# A minibinder for a Neisseria Mor transcription activator family protein

The target is a Mor transcription activator family protein from Neisseria.

Target sequence: MKQGHDMDKRTTISSDEILSAISDKCAEVLKNLGINSAHAHRAAIAVADNISFEFGGQLVYFKQCKKEDIEERNLTIIEEYKSGLMTVGEIARKYGISMQSVYVILRKAKNES

Starting minibinder: SPMYRADLEILSKVSAKMRELERKIRAGTASDEELQTYVFLQLIYPAVGKVVRAMERAMRAANQ

This is the structural model for those sequences.
Amino acid sequence: MKQGHDMDKRTTISSDEILSAISDKCAEVLKNLGINSAHAHRAAIAVADNISFEFGGQLVYFKQCKKEDIEERNLTIIEEYKSGLMTVGEIARKYGISMQSVYVILRKAKNES
Amino acid sequence: SPMYRADLEILSKVSAKMRELERKIRAGTASDEELQTYVFLQLIYPAVGKVVRAMERAMRAANQ
């Protein structure tokens, strides 16, 4: 049995491998937050099952973005909103993000002041 | 009888960690690992909420 898919050498992974990776990472994160190990593992399996139910039969693409590009975009969004040049809806359309994401960006800027 | 709180603890701790990471991201002090954790938590957060509610329903059914 072949083990240890090398993500750097192979770009194709099965849905079972993805769900196992999600479950393992979820359990790891929950344990690091102080959740009891048995409870963390049970919850992680249930989370992976929920994701399988939600996305079963669908193709999912994850866009990669650099941290610096996101920070610069967010500063521009804050200035455009605070100057009165654009509404939240207009910003969402211009940058291709949800209105909820725009509200999150604006709320965080308010808490920094 | 009082509901067992372990399932709500999961949601509470995930939410608190996400808020901590958001502060670091805005401050520009988040490590690459912290950014990856935040993105992962964003991905699973809706499923965590559904799992917590499903666990509550199972507990109520078992008590009847």

Every structure and binding outcome here is a computer prediction, and none has been measured in an experiment.

## The end of the binder's first helix and the loop

What does changing Arg26 to Glu do? The starting design, our first template, has no reliable placement on the target, so this first-helix arginine has no known partner.

Prediction: The ranking is about the same. Reversing the charge leaves the placement uncertain, and Arg26 stays.

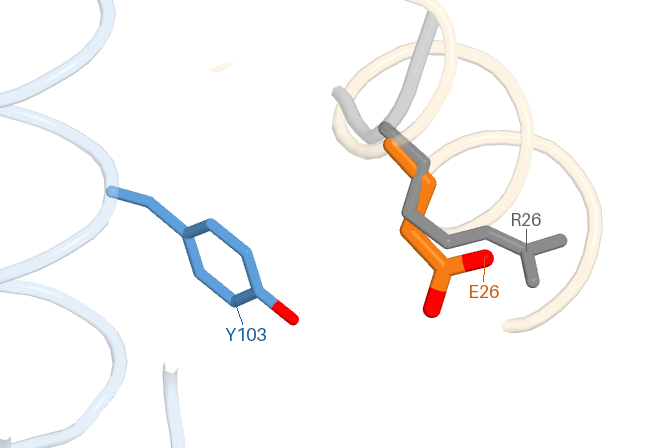
Arg26 to Glu near target Tyr103, with the old side chain gray, the new one orange and target residues blue. Only one of the repeated predictions is pictured each time, with dashes for its possible hydrogen bonds; the text counts only contacts that most of the models share.

What about Gly28 to Ser? This loop glycine likewise has no assignable contacts.

Prediction: The effect is neutral. Serine restricts the backbone more, but no clear binding mode emerges and the template is unchanged.

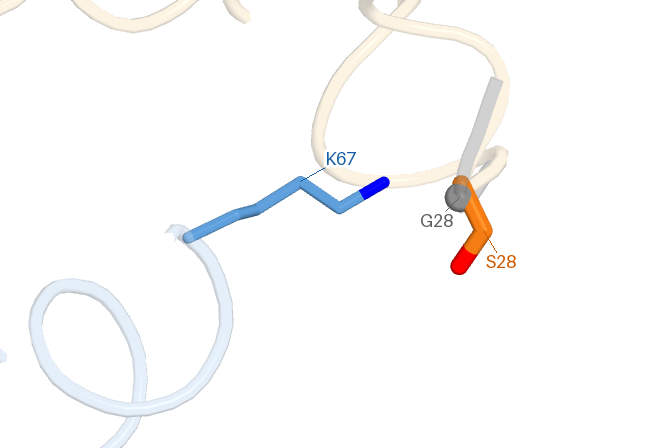
Gly28 to Ser, with target Lys67.

How does Glu22 to Arg fare? The glutamate is in the first helix, its partners also unknown.

Prediction: This charge reversal ranks level with the template and is set aside. The binder still has no settled position.

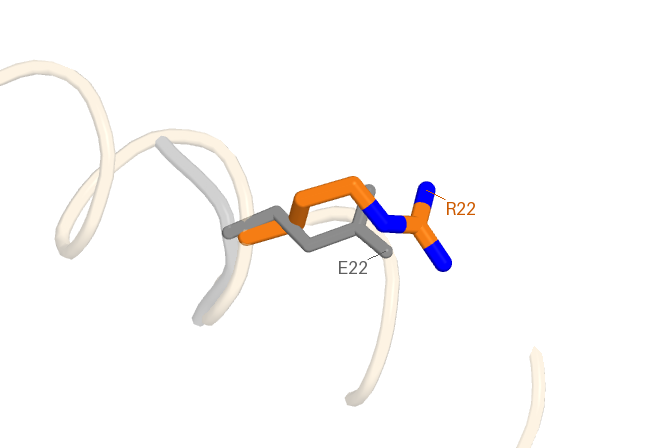
Glu22 to Arg, with no target residue close enough to show.

What happens with Ile25 to Met? The isoleucine lies late in the first helix of the still unplaced binder.

Prediction: The mutant ranks better and becomes the template. The binder now has a defined position, though Met25 makes no consistent target contact. A flexible, unbranched side chain may help indirectly, by letting the helices settle together.

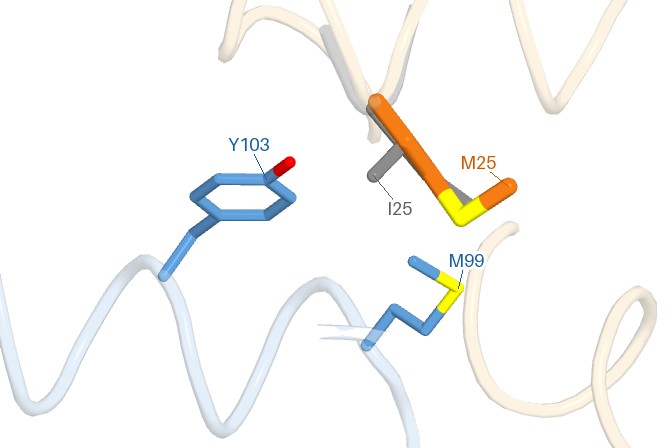
Ile25 to Met, with target Met99 and Tyr103.

## The face toward target Ile35 and the turn between the helices

What follows from Lys13 to His? In the first helix, the lysine rests against target Leu33 and Ile35.

Prediction: The effect is strongly negative, and the placement becomes uncertain. Lysine's long hydrocarbon stem can cover greasy residues, which a shorter, polar ring probably does less well.

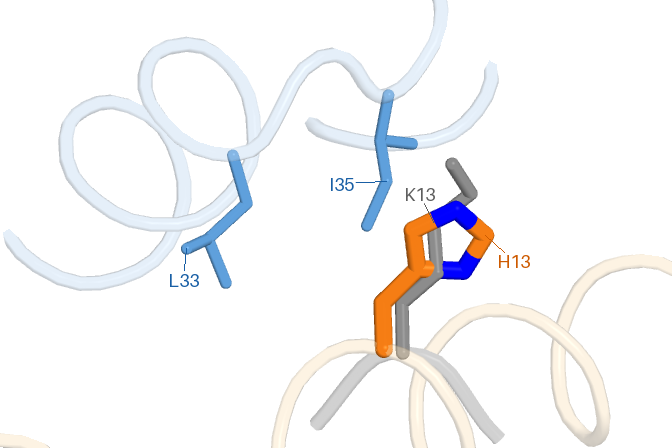
Lys13 to His, with target Leu33 and Ile35.

Does Ser31 to Asn matter? The loop serine has no regular partner on the target.

Prediction: It ranks worse, with no dependable binding mode. Serine often caps the start of a helix, and asparagine may fit this turn less well.

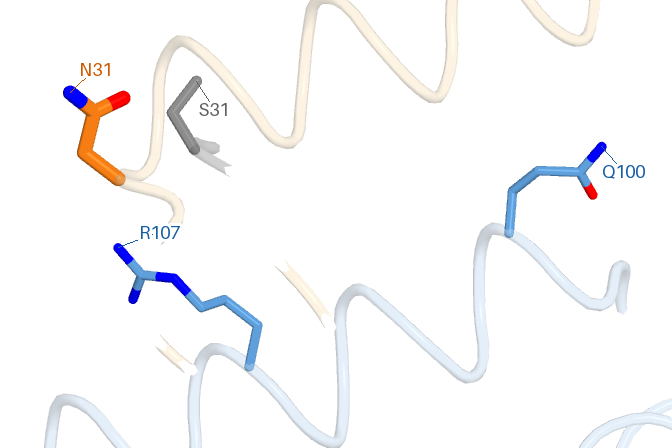
Ser31 to Asn, with target Gln100 and Arg107.

How about Ile10 to Phe? This first-helix isoleucine sits against target Leu30 and Ile35.

Prediction: The mutant ranks far worse and cannot be placed reliably. Both side chains are hydrophobic, so shape is the likely problem: a rigid ring may crowd a space that suits isoleucine.

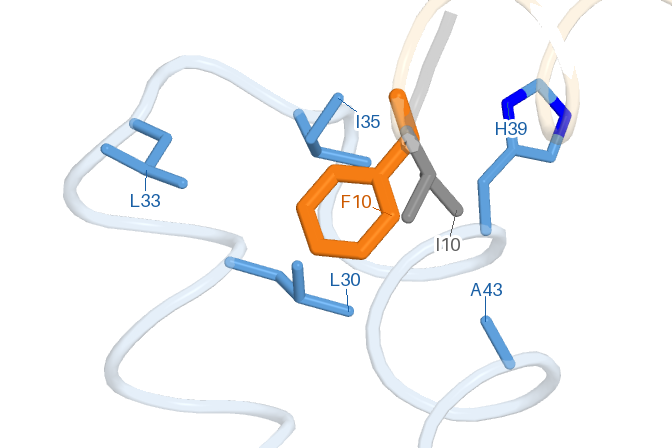
Ile10 to Phe, with target Leu30, Leu33, Ile35, His39 and Ala43.

What comes of Glu33 to Gln? The binder's glutamate, early in the second helix, makes no lasting contact with the target.

Prediction: The effect is negative, and the binder's position is no longer clear. A negative charge tends to stabilize the start of a helix, which may be what is lost.

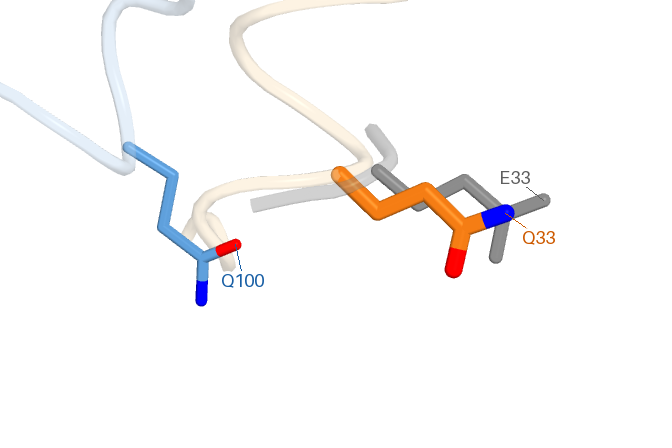
Glu33 to Gln, with target Gln100.

What does Glu9 to Lys do? The glutamate, in the first helix, leans on target Ile35.

Prediction: The ranking is far worse, without a trustworthy placement. Contact with an uncharged isoleucine does not explain this. Perhaps the new lysine repels the binder's nearby Arg5 and Lys13.

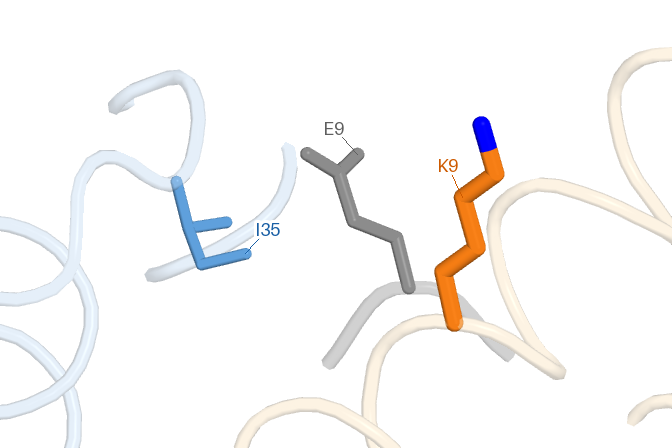
Glu9 to Lys, with target Ile35.

And Asp32 to Lys? The aspartate opens the second helix and has no consistent target partner.

Prediction: This mutant ranks worse and loses its defined position. A positive charge is generally unfavorable at the start of a helix, a plausible cause here.

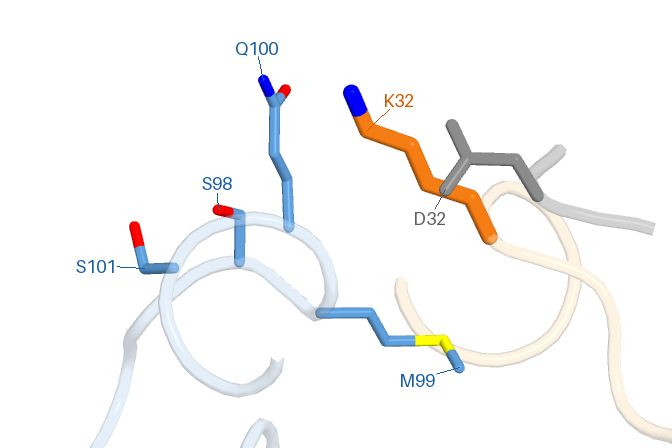
Asp32 to Lys, with target Ser98, Met99, Gln100 and Ser101.

How does Leu35 to Ile turn out? The binder's second-helix leucine only grazes target Tyr103.

Prediction: The effect is negative, with the placement again in doubt. Isoleucine is the same size but branches next to the backbone, which may suit the helix or its packing less well.

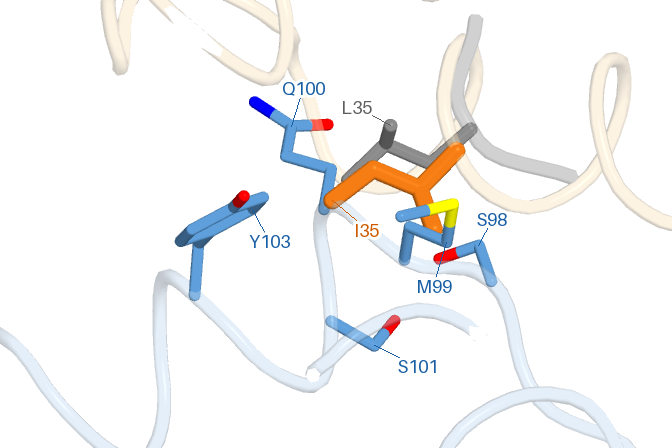
Leu35 to Ile, with target Ser98, Met99, Gln100, Ser101 and Tyr103.

What about Glu33 to Ser? The template's glutamate still has no regular contact across the interface.

Prediction: Serine ranks worse and leaves the binding mode unresolved. It removes the negative charge, as glutamine does, which supports a role for that charge within the binder.

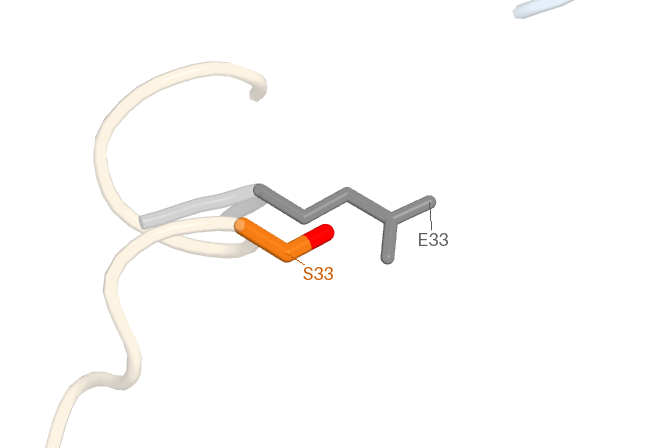
Glu33 to Ser, with no target residue close enough to show.

What happens with Met25 to Phe? The methionine has no persistent hold on the target.

Prediction: The mutant ranks worse, and its position is uncertain. Since methionine outranks both isoleucine and phenylalanine, flexibility seems to matter more here than hydrophobic bulk.

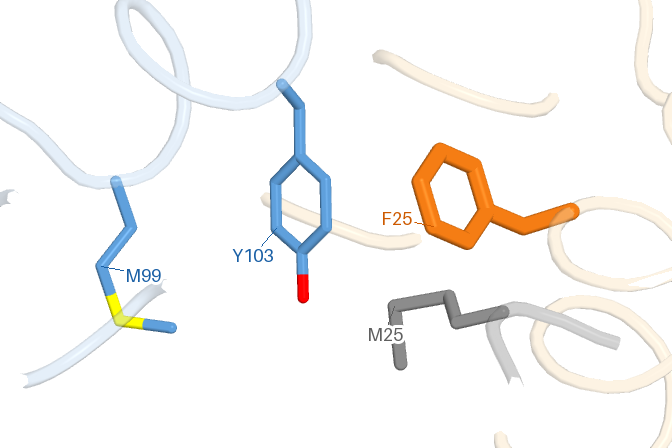
Met25 to Phe, with target Met99 and Tyr103.

How does Glu9 to Gln compare? The glutamate's partner is still target Ile35.

Prediction: The effect is negative and the placement unreliable. Glutamine keeps the shape but removes the charge, and it costs less than lysine does, suggesting that charge matters here. Met25 remains the only substitution carried forward.

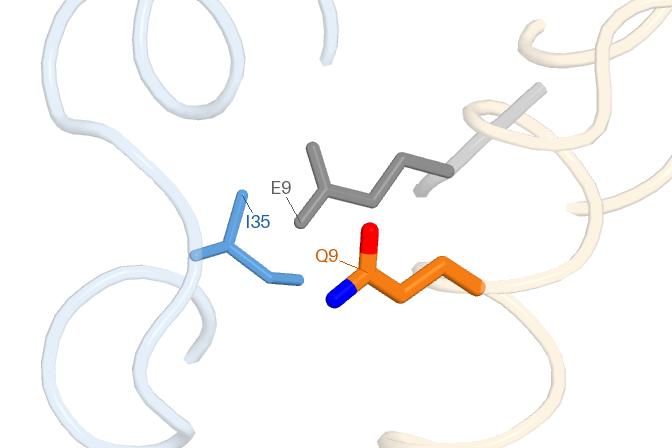
Glu9 to Gln, with target Ile35.

## The binder's helices along the target surface

What follows from Val39 to Thr? This second-helix valine just brushes target Met99.

Prediction: It ranks better and becomes the template. The binder shifts, and Thr39 makes no consistent target contact. Swapping a methyl for a hydroxyl may suit a partly exposed position, though the contacts leave the gain unexplained.

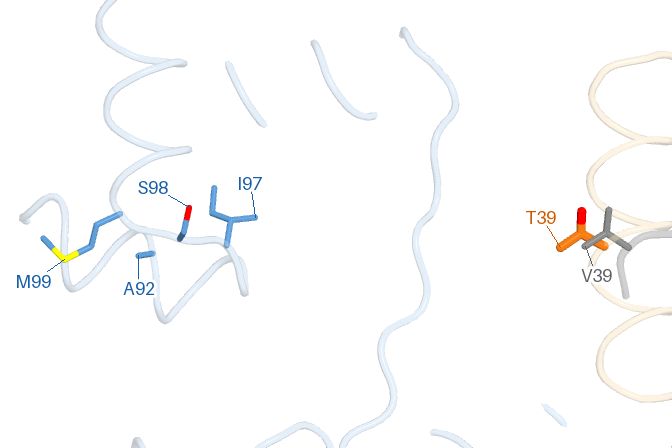
Val39 to Thr, with target Ala92, Ile97, Ser98 and Met99.

What does Ala6 to Arg do? The alanine, early in the first helix, lies against target His39.

Prediction: The ranking barely moves, so Ala6 stays. Arginine still touches His39, but the binder shifts and its Ile44 gains contact with target Cys26. Meanwhile, binder Met3 leaves target Arg42, binder Asp7 loses its salt bridge to that arginine, and binder Phe40 leaves target Val29. The gains and losses may cancel.

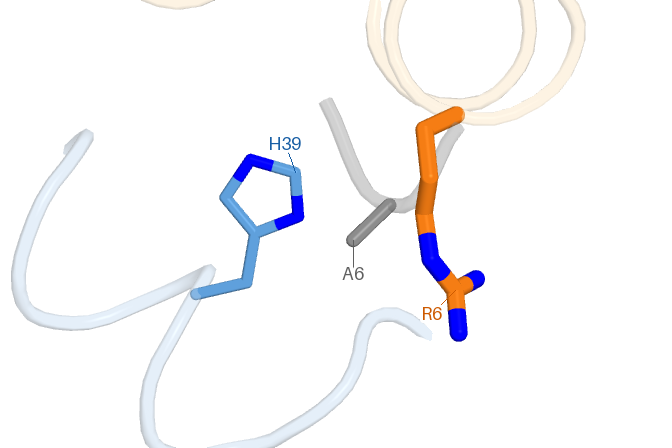
Ala6 to Arg, with target His39.

What comes of Phe40 to Tyr? The second-helix ring nestles against target Lys25, Cys26 and Val29.

Prediction: The effect is strongly positive, and this mutant becomes the template. Tyrosine keeps all three partners while the binder moves. Binder Leu41 now meets target Val29, and binder Ile44 reaches target Cys26 and Leu30. In exchange, binder Ile10 leaves target Leu30, and binder Lys13 leaves target Leu33 and Ile35.

The hydroxyl has no identified hydrogen bond. It may favor a ring position that seats the second helix more snugly on the target's hydrophobic surface.

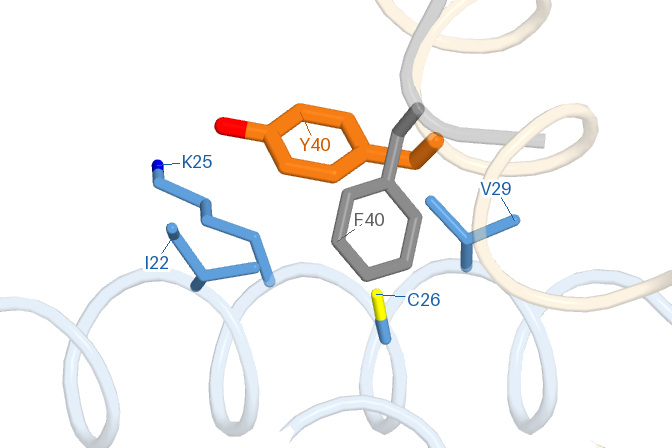
Phe40 to Tyr, with target Ile22, Lys25, Cys26 and Val29.

What about Asp32 to Ser? In this template, the aspartate lightly touches target Val104.

Prediction: The two rank about equally, and Asp32 stays. The light contact disappears at no evident cost. Serine, like aspartate and unlike lysine, is common at helix starts, which may explain the tolerance.

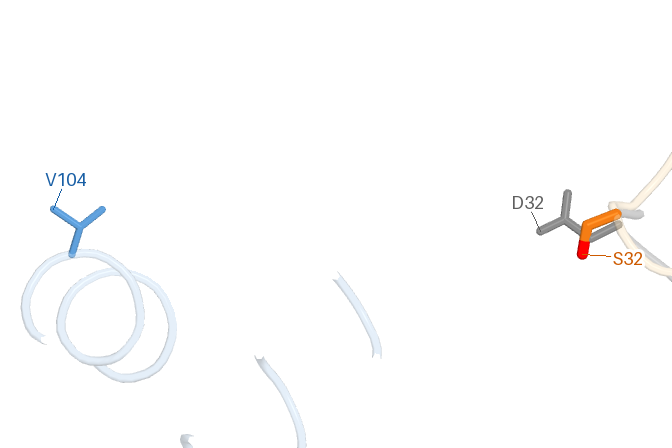
Asp32 to Ser, with target Val104.

## The whole interface

The best design carries Ile25 to Met, Val39 to Thr and Phe40 to Tyr. It ranks far better than the start, and its interface is predicted with confidence.

Final sequence: SPMYRADLEILSKVSAKMRELERKMRAGTASDEELQTYTYLQLIYPAVGKVVRAMERAMRAANQ

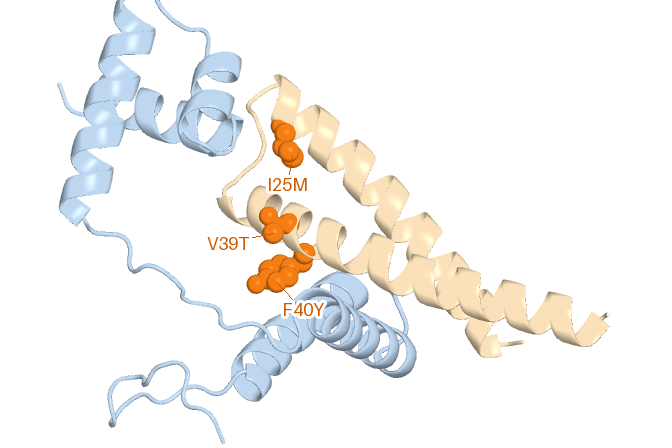
The final complex, with the target pale blue, the binder pale orange and side chains that differ from the start as orange spheres.

The predictions favor a second helix that covers the target's hydrophobic helical surface. Binder Tyr40, preferred over phenylalanine, lies on target Lys25, Cys26 and Val29. Binder Thr37 and Leu41 also meet Val29, while Ile44 covers target Cys26, Leu30 and Val47. Farther along, binder Ala47 touches target Val47 and Asn50, binder Val48 meets target Ala43, and binder Lys50 hydrogen-bonds to Asn50. Apart from position 40, these are untested, so they show a modelled fit rather than a requirement.

On the first helix, the predictions favor an acidic Glu9 and a compact, hydrophobic Ile10 against target Ile35. Binder Lys17 rests on target Leu33, and Ala6 meets target His39, where arginine brings no advantage. Binder Met3 and Asp7 engage target Arg42 through packing and a salt bridge.

Elsewhere in the binder, they favor flexible Met25, polar Thr39, Ser31 and Glu33 around the turn, and Leu35 against target Gln100. The substitutions to avoid, all judged on earlier templates, are phenylalanine at 10 or 25, histidine at 13, asparagine at 31, lysine at 32, isoleucine at 35, and loss of the negative charge at 9 or 33.